# Fitting a nanobody to the helices of a WXG100 protein

A helical surface that mixes opposite charges with exposed hydrocarbon is awkward to cover. A binder must pay for stripping water from the charged groups, and a side chain that attracts one may repel its neighbour. That was the problem posed by this site on a WXG100 family type VII secretion target from Ruminococcus.

The target sequence: MSEHTIRAQTEHPEEAILAFSKELGEYVDTMSRLFLQLKQEHANMHDFWRGEQYDRFSAFLDATVADAVKQLKLLHAMEGDLARKAKLLREAQRQ

The starting nanobody: QVQLQESGGGLVQAGGSLRLSCAASGNISRSYLMGWYRQAPGKEREFVAAIDRKGSTVYADSVKGRFTISRDNAKNTVYLQMNSLKPEDTAVYYCASLIDEYWGQGTQVTVSS

Here is the predicted structure of the unmutated complex.
């Protein structure tokens, strides 16, 4: 039986949930840093670019980063919920 | 859930160095992106540095080359090494868990000329 077939037939859903939760956490961690990095690179532009067009671009970028961070916080909460559910499933299966 | 406790602040002469520490306790799986912010009297809180769990860093331009953020994941502790301090660095420094929005109580850094 192939590795793919064995994995599809597993009776341990808590292991799959934990694996996905870990991947989601790694995604959130990396993306949070990248958006913060983008915000810092934009802040550096102020030394070279000023004026109303820059202010409008800056406001748009700030709003965009804020929205992205808000979504990352929601994904972080989901990561925690998934980890808790997997722990409860694991404990129930050990009785 | 996460509790953050800063230490290492104090009074130092311009050109000197300080090392701040931030001990995090609680659920370790939620201690991903960690960072330092600072707030001088009458000014808005500003970003200083951040480090993700894998050790990749981001710095504000005003501190790049002078400050170094690092972490010890086994101790769940983040550090800020501050070299070549200037009076403009005088502020309360806050440790933060940036996604969870947990903040420490802050530690005062005062740089005298």
């Amino acid at each position: 039986m192939s590795e793919h077939t064995i994995r599809a037939q597993t009776e341990h859903p808590e292991e799959a949930i934990l694996a996905f939760s870990k991947e989601l956490g790694e995604y959130v961690d990396t993306m949070s840093r990248l958006f913060l990095q983008l915000k810092q690179e934009h802040a550096n532009m102020h030394d070279f670019w000023r004026g109303e067009q820059y202010d409008r671009f800056s406001a748009f970028l700030d709003a965009t980063v804020a929205d992205a961070v808000k979504q990352l916080k929601l994904l972080h909460a989901m990561e925690g919920d998934l980890a808790r559910k997997a722990k409860l499933l694991r404990e129930a299966q050990r009785q | 859930q996460v509790q953050l406790q800063e230490s290492g602040g104090g009074l130092v002469q311009a050109g000197g160095s300080l090392r701040l520490s931030c001990a995090a306790s609680g659920n370790i799986s939620r201690s991903y992106l960690m960072g330092w912010y600072r707030q001088a009297p009458g000014k808005e809180r500003e970003f200083v540095a951040a480090i993700d769990r894998k050790g990749s860093t981001v710095y504000a331009d005003s501190v790049k080359g002078r400050f170094t953020i690092s972490r010890d994941n086994a101790k769940n502790t983040v550090y800020l090494q501050m070299n070549s301090l200037k009076p403009e660095d005088t502020a309360v420094y806050y440790c933060a868990s940036l996604i969870d929005e947990y903040w420490g109580q802050g530690t005062q850094v005062t740089v005298s000329s």

Residues are numbered sequentially along each chain, without an antibody numbering scheme. All structures and binding outcomes here came from computer prediction, and none was measured at the bench.

In the starting model, the binder's CDR1 and CDR2 loops gathered around target Asp29 and Arg33, while CDR3 reached target Lys73 and His76. Framework residues Phe47 and Asp61 extended the interface to target Leu36, Gln40 and Asn44. Every change below was made to the binder, and each mutant was compared with the parent sequence, the best design up to that point.

1. Y32R, in CDR1, was predicted to be harmful. Tyr32 had rested against target Gly25 and Asp29 and hydrogen-bonded to Glu79, whereas arginine made only a hydrogen bond to target His76. Despite the nearby acids, a broad ring seemed to suit this patch better than a flexible positive side chain.

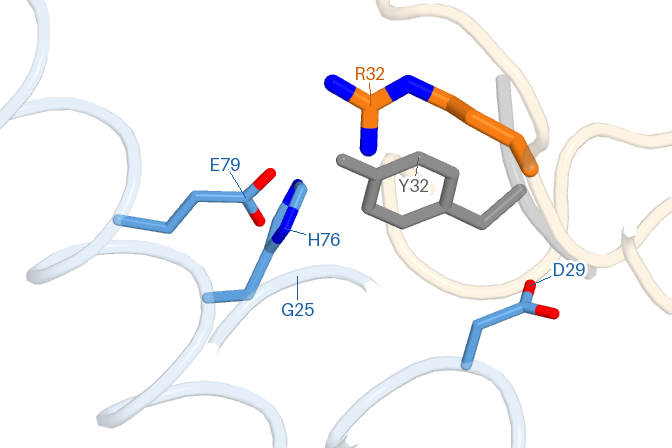
Y32R near target Gly25, Asp29, His76 and Glu79, with the old side chain in gray, the new one in orange and target residues in blue. In every panel, a dashed line is a polar contact in that particular model; the discussion ignores those that don't recur across predictions.

2. E101Q, in CDR3, was also harmful in the prediction. Glu101 had lain against target Lys73 and formed a salt bridge with it, but glutamine scarcely reached the lysine. Since the two side chains are similar in shape, the missing charge was the likely cause.

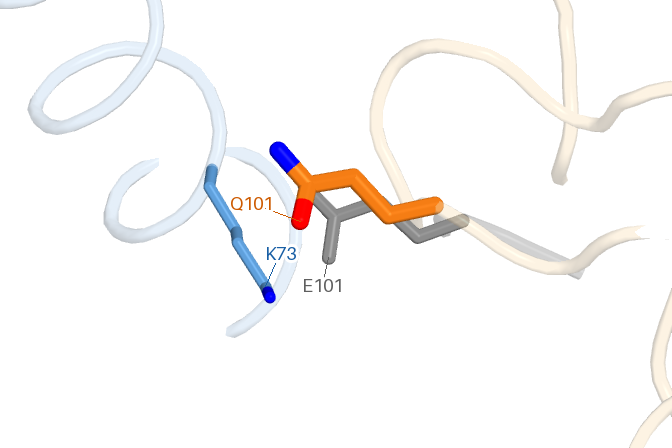
E101Q beside target Lys73.

3. For S56T, in CDR2, the predicted effect was harmful. Threonine leaned on target Arg33 just as serine had, but other contacts rearranged. Binder Arg53 gained salt bridges to target Asp29 and Glu79, while binder Tyr32 traded target Gly25 for Val28 and lost its hydrogen bond to Glu79. The backbone bond from binder Leu33 to target Asp29 also disappeared. The new ion pairs apparently did not repay the disturbance to CDR1.

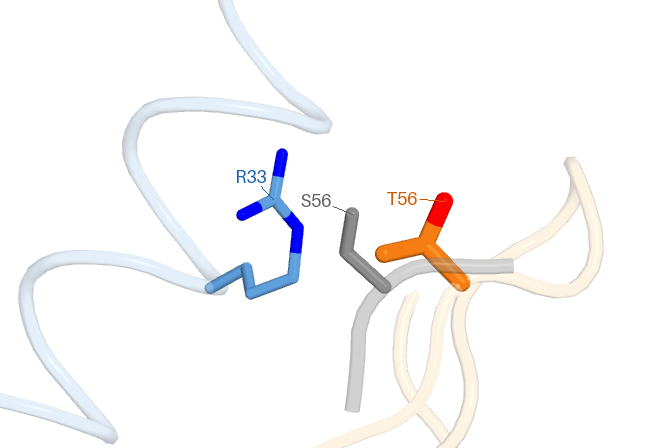
S56T beside target Arg33.

4. L33Y, in CDR1, was predicted to be very harmful. Leu33 had nestled against target Ser32 and Arg33, with its backbone bonded to Asp29. With tyrosine there, the binder could not be placed reliably, perhaps because the larger ring did not fit so near the helix.

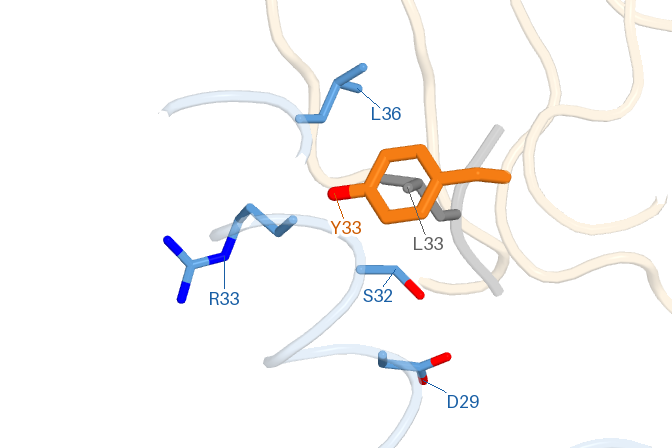
L33Y with target Asp29, Ser32, Arg33 and Leu36.

5. Together, S29F and R30S in CDR1 and S56N in CDR2 were predicted to be severely harmful. Binder Ser29 had made no consistent contact, Arg30 had sat near the like charge of target Arg84, and Ser56 had touched target Arg33. No dependable complex emerged, so no single change could be blamed.

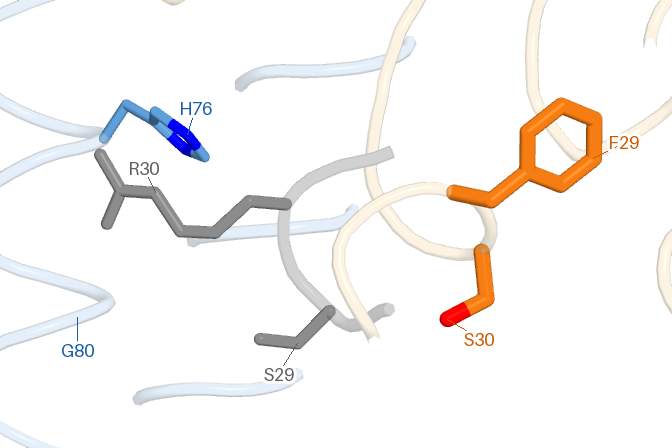
R30S and S29F laid onto the parent's pose, near target His76 and Gly80.

6. S56D was predicted to be harmless, leaving the design about level with the parent sequence, which was kept. Aspartate preserved serine's contact with target Arg33 and added a salt bridge. That arginine already had a partner in binder Asp52, which may be why another acid brought no gain.

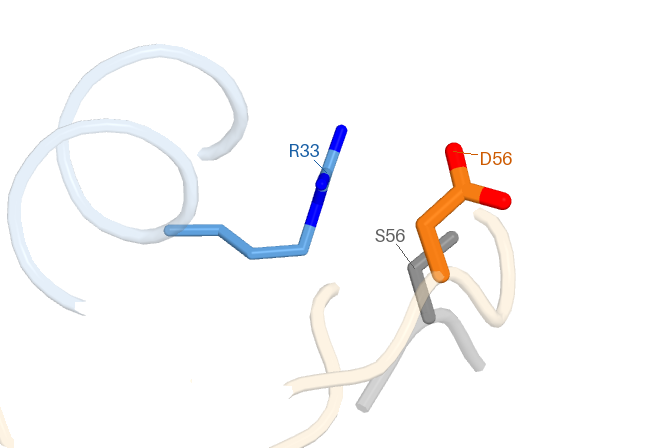
S56D next to target Arg33.

7. L98I, in CDR3, was predicted to be helpful, and this mutant became the parent sequence. Both leucine and isoleucine only grazed target Leu36, so the direct contact did not explain the gain. Elsewhere, binder Arg30 no longer sat close to target Arg84. The differently branched side chain may have adjusted the loops enough to ease that repulsion.

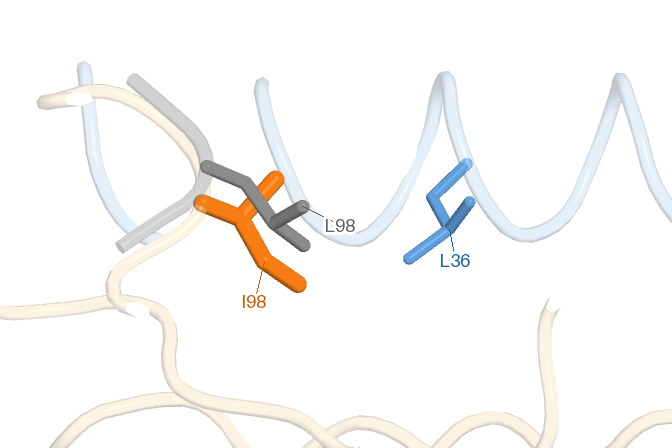
L98I near target Leu36.

8. The combination of L33K, V58S and E101D, spanning all three loops, came out as very harmful in the prediction. Leu33 had covered target Ser32 and Arg33, Val58 had lain across target Arg33, Leu36, Gln37 and Gln40, and Glu101 had paired with target Lys73. The mutant found no convincing position. Placing lysine beside the target's arginine and stripping hydrocarbon from position 58 were both plausible causes, though neither was tested alone.

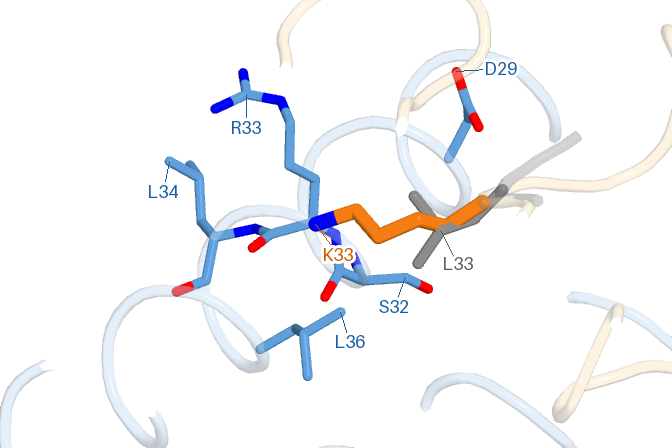
L33K laid onto the parent's pose, with target Asp29, Ser32, Arg33, Leu34 and Leu36.

9. R53G in CDR2, with I99L and E101D in CDR3, was predicted to be helpful, and all three changes entered the parent sequence. Gly53 kept the backbone hydrogen bond to target Asp29, which needed no side chain. Leu99 stayed against target Ser32 and His76 but left Lys73, and Asp101 held the salt bridge to that lysine without glutamate's packing. Binder Tyr32 and Val58 lost contact with target Glu79 and Arg33, respectively. These losses did not account for the improvement, and the credit could not be divided among the changes.

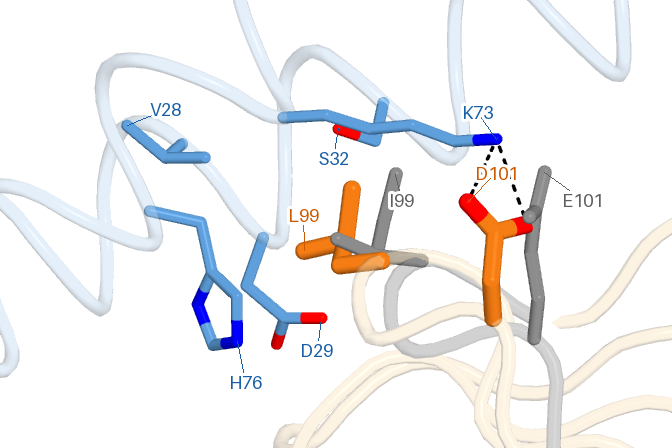
I99L and E101D with target Val28, Asp29, Ser32, Lys73 and His76.

10. D52P, in CDR2, was predicted to be highly harmful. Asp52 had pressed against target Arg33 and formed a salt bridge with it, despite lying near the negative target Asp29. Proline left the complex without a trustworthy model. It removed the charge and constrained the backbone, and either could have mattered.

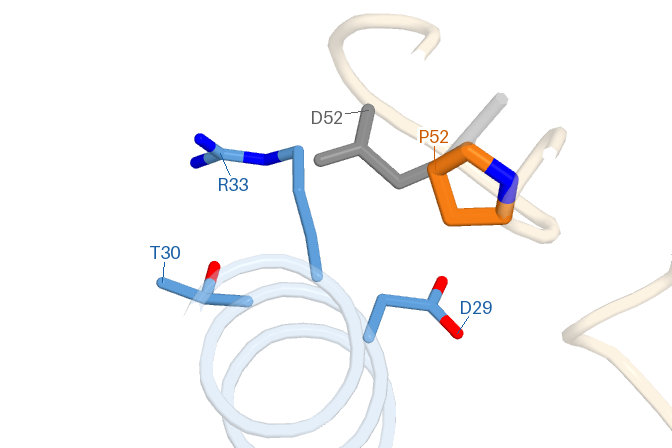
D52P with target Asp29, Thr30 and Arg33.

11. The prediction for D52E was very harmful too. Glutamate kept the packing and salt bridge with target Arg33 and remained close to Asp29, so the contacts offered no explanation. One possibility was that its extra methylene fitted poorly between the target's opposite charges.

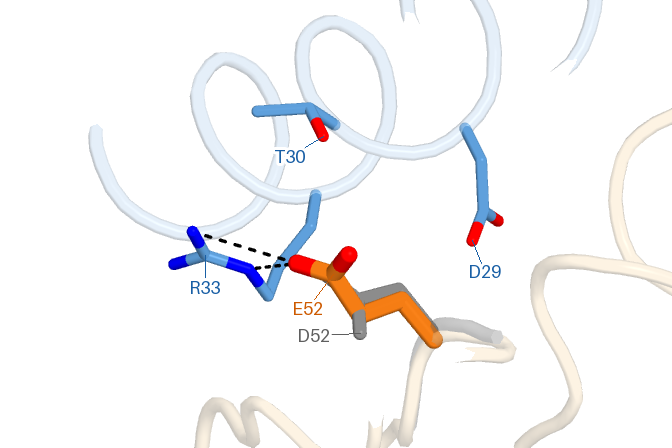
D52E with target Asp29, Thr30 and Arg33.

12. Making Y32R, D52E and S56N at once was predicted to be harmful. Arg32 only brushed target Gly25, Asp29 and His76, where tyrosine had sat firmly. Glu52 kept the bridge to target Arg33 and added packing on Asp29 and Thr30, with a hydrogen bond to the latter. Asn56 still touched target Arg33. Meanwhile, binder Leu33 left that arginine, Gly53 lost its bond to target Asp29, and Val58 exchanged target Gln40 for Arg33. The setback was smaller than with D52E alone, a reminder that changes need not add up simply.

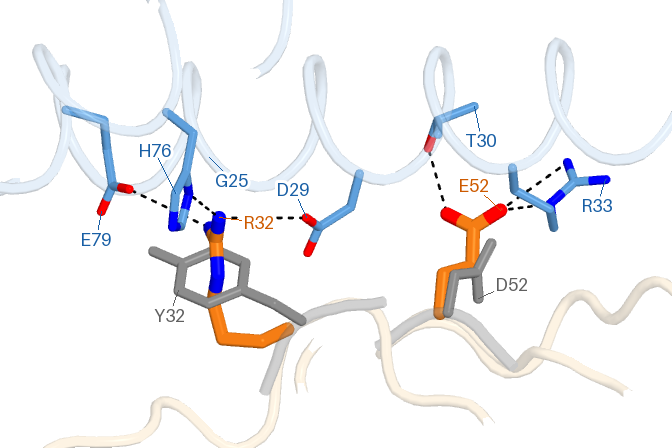
D52E and Y32R with target Gly25, Asp29, Thr30, Arg33, His76 and Glu79.

13. V58Y, in CDR2, was predicted to be strongly harmful. Valine had touched target Leu36, Gln37 and Gln40, and tyrosine kept only Leu36 and Gln37. Packing was also lost between binder Tyr32 and target Gly25, binder Asp61 and target Asn44, and binder Asp100 and target His76. Such scattered losses suggested that the ring propped the surfaces apart.

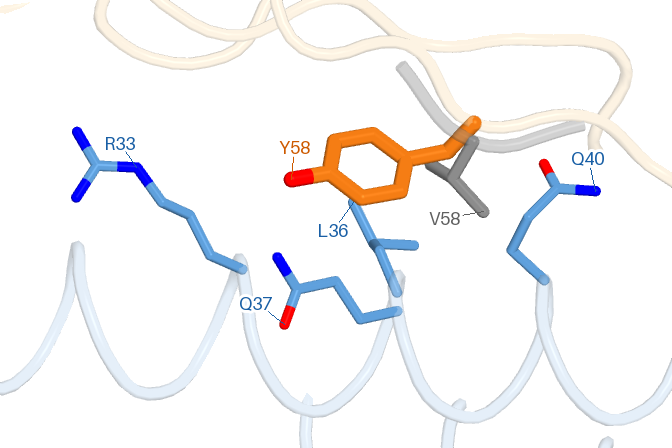
V58Y with target Arg33, Leu36, Gln37 and Gln40, the old binder laid onto the new pose.

14. With V58A, the prediction was harmful, though less so than with tyrosine. Alanine touched target Arg33 and Gln37 but gave up valine's contacts with Leu36 and Gln40. This spot seemed to need enough hydrocarbon to reach the leucine without crowding the helix.

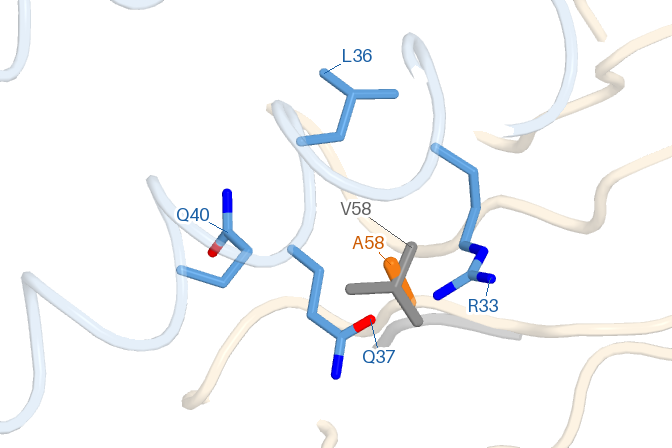
V58A with target Arg33, Leu36, Gln37 and Gln40.

15. S31L in CDR1, joined by D52A and S56N, was predicted to be harmful. Position 31 made no lasting contact as either serine or leucine. Ala52 and Asn56 both touched target Arg33, but the salt bridge was gone. The binder shifted: its Arg30 hydrogen-bonded to target His76 and its Tyr32 reached target Val28, while its Leu33 lost target Asp29, Ser32 and Arg33. The new contacts seemed a poor exchange for the central ones.

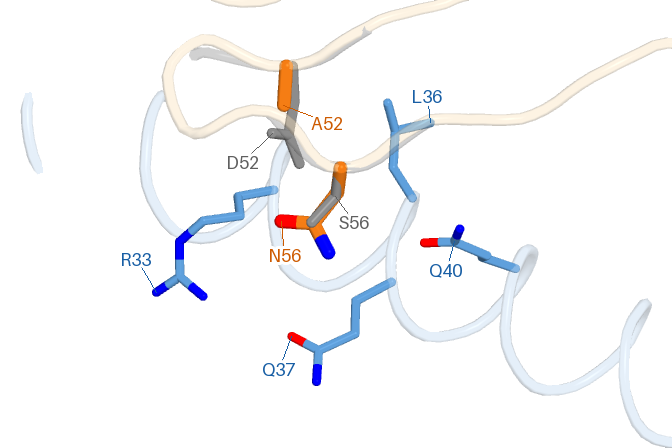
D52A and S56N with target Arg33, Leu36, Gln37 and Gln40, the old binder laid onto the new pose.

16. R30T, D52E and S56N made a set that was predicted to be harmful. In the parent sequence, Arg30 now formed a salt bridge with target Glu79, and threonine offered no stable contact in its place. Glu52 still bridged to target Arg33 near Asp29, and it gained packing and a hydrogen bond with target Thr30. Asn56 stayed on target Arg33, which binder Val58 also regained. Either the lost ion pair or the longer acid could have outweighed these additions.

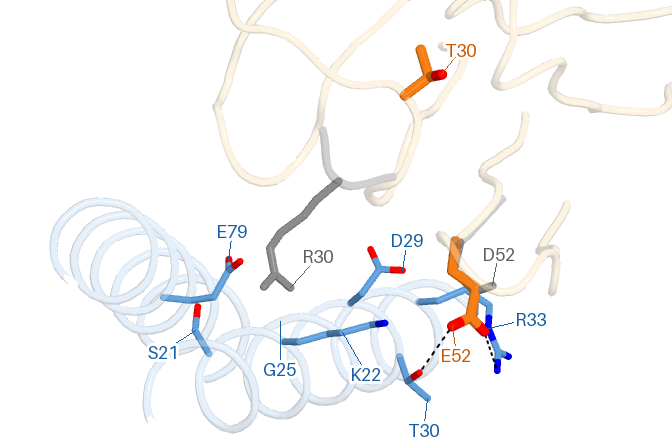
D52E and R30T with target Ser21, Lys22, Gly25, Asp29, Thr30, Arg33 and Glu79.

17. R30S, D52V and G53S were jointly predicted to be very harmful, and the binder's placement became uncertain. They removed the side chains that had paired with target Glu79 and Arg33, and added one where glycine's backbone had bonded to target Asp29. Their separate effects remained unknown.

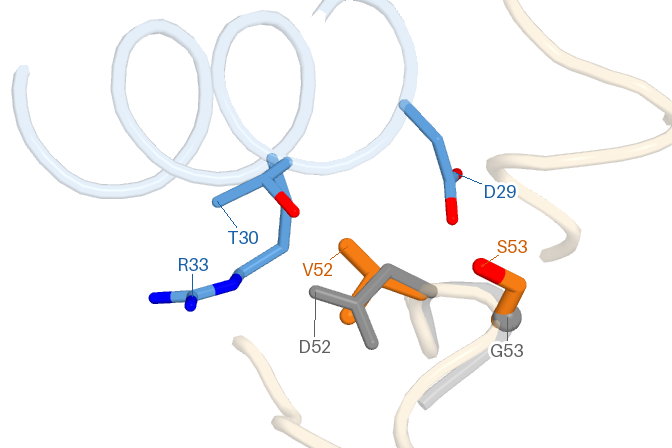
D52V and G53S laid onto the parent's pose, with target Asp29, Thr30 and Arg33.

The best design overall was mutant 9, carrying R53G, L98I, I99L and E101D. It was predicted to bind better than the starting nanobody, with moderate confidence in the modelled interface.

Its sequence: QVQLQESGGGLVQAGGSLRLSCAASGNISRSYLMGWYRQAPGKEREFVAAIDGKGSTVYADSVKGRFTISRDNAKNTVYLQMNSLKPEDTAVYYCASILDDYWGQGTQVTVSS

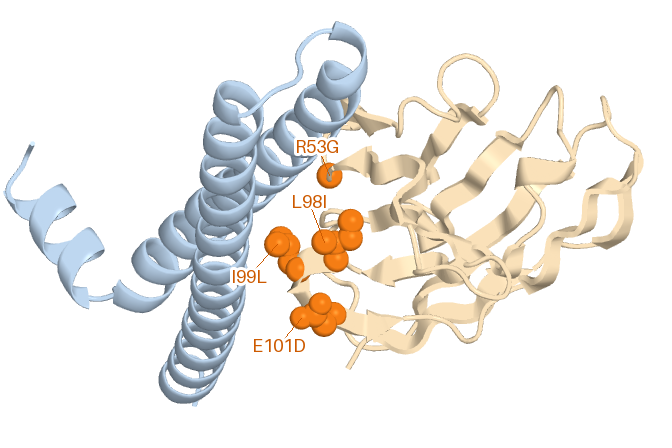
The final complex, with the target in pale blue, the binder in pale orange and side chains that differ from the start as orange spheres.

For this target, the predictions favored a close fit around its Asp29 and Arg33. On the binder, that meant a short acid at 52 facing the arginine, leucine at 33 beside it, and backbone hydrogen bonds from 33 and 53 to the aspartate. Position 56 accepted serine or aspartate. Tyrosine suited position 32, over target Gly25, Asp29 and His76, while compact, nonpolar valine suited 58, next to Phe47 on target Leu36 and Gln40.

In CDR3, the predictions favored isoleucine at 98 and an acid at 101 for target Lys73. The best model also placed binder Leu99 and Asp100 against target His76 and paired binder Arg30 with target Glu79, though none of these was tested alone. The changes to avoid, by the same predictions, were large rings at 33 or 58, alanine at 58, arginine at 32, threonine at 56, loss of the charge at 101, and any of the tested replacements for Asp52, even glutamate.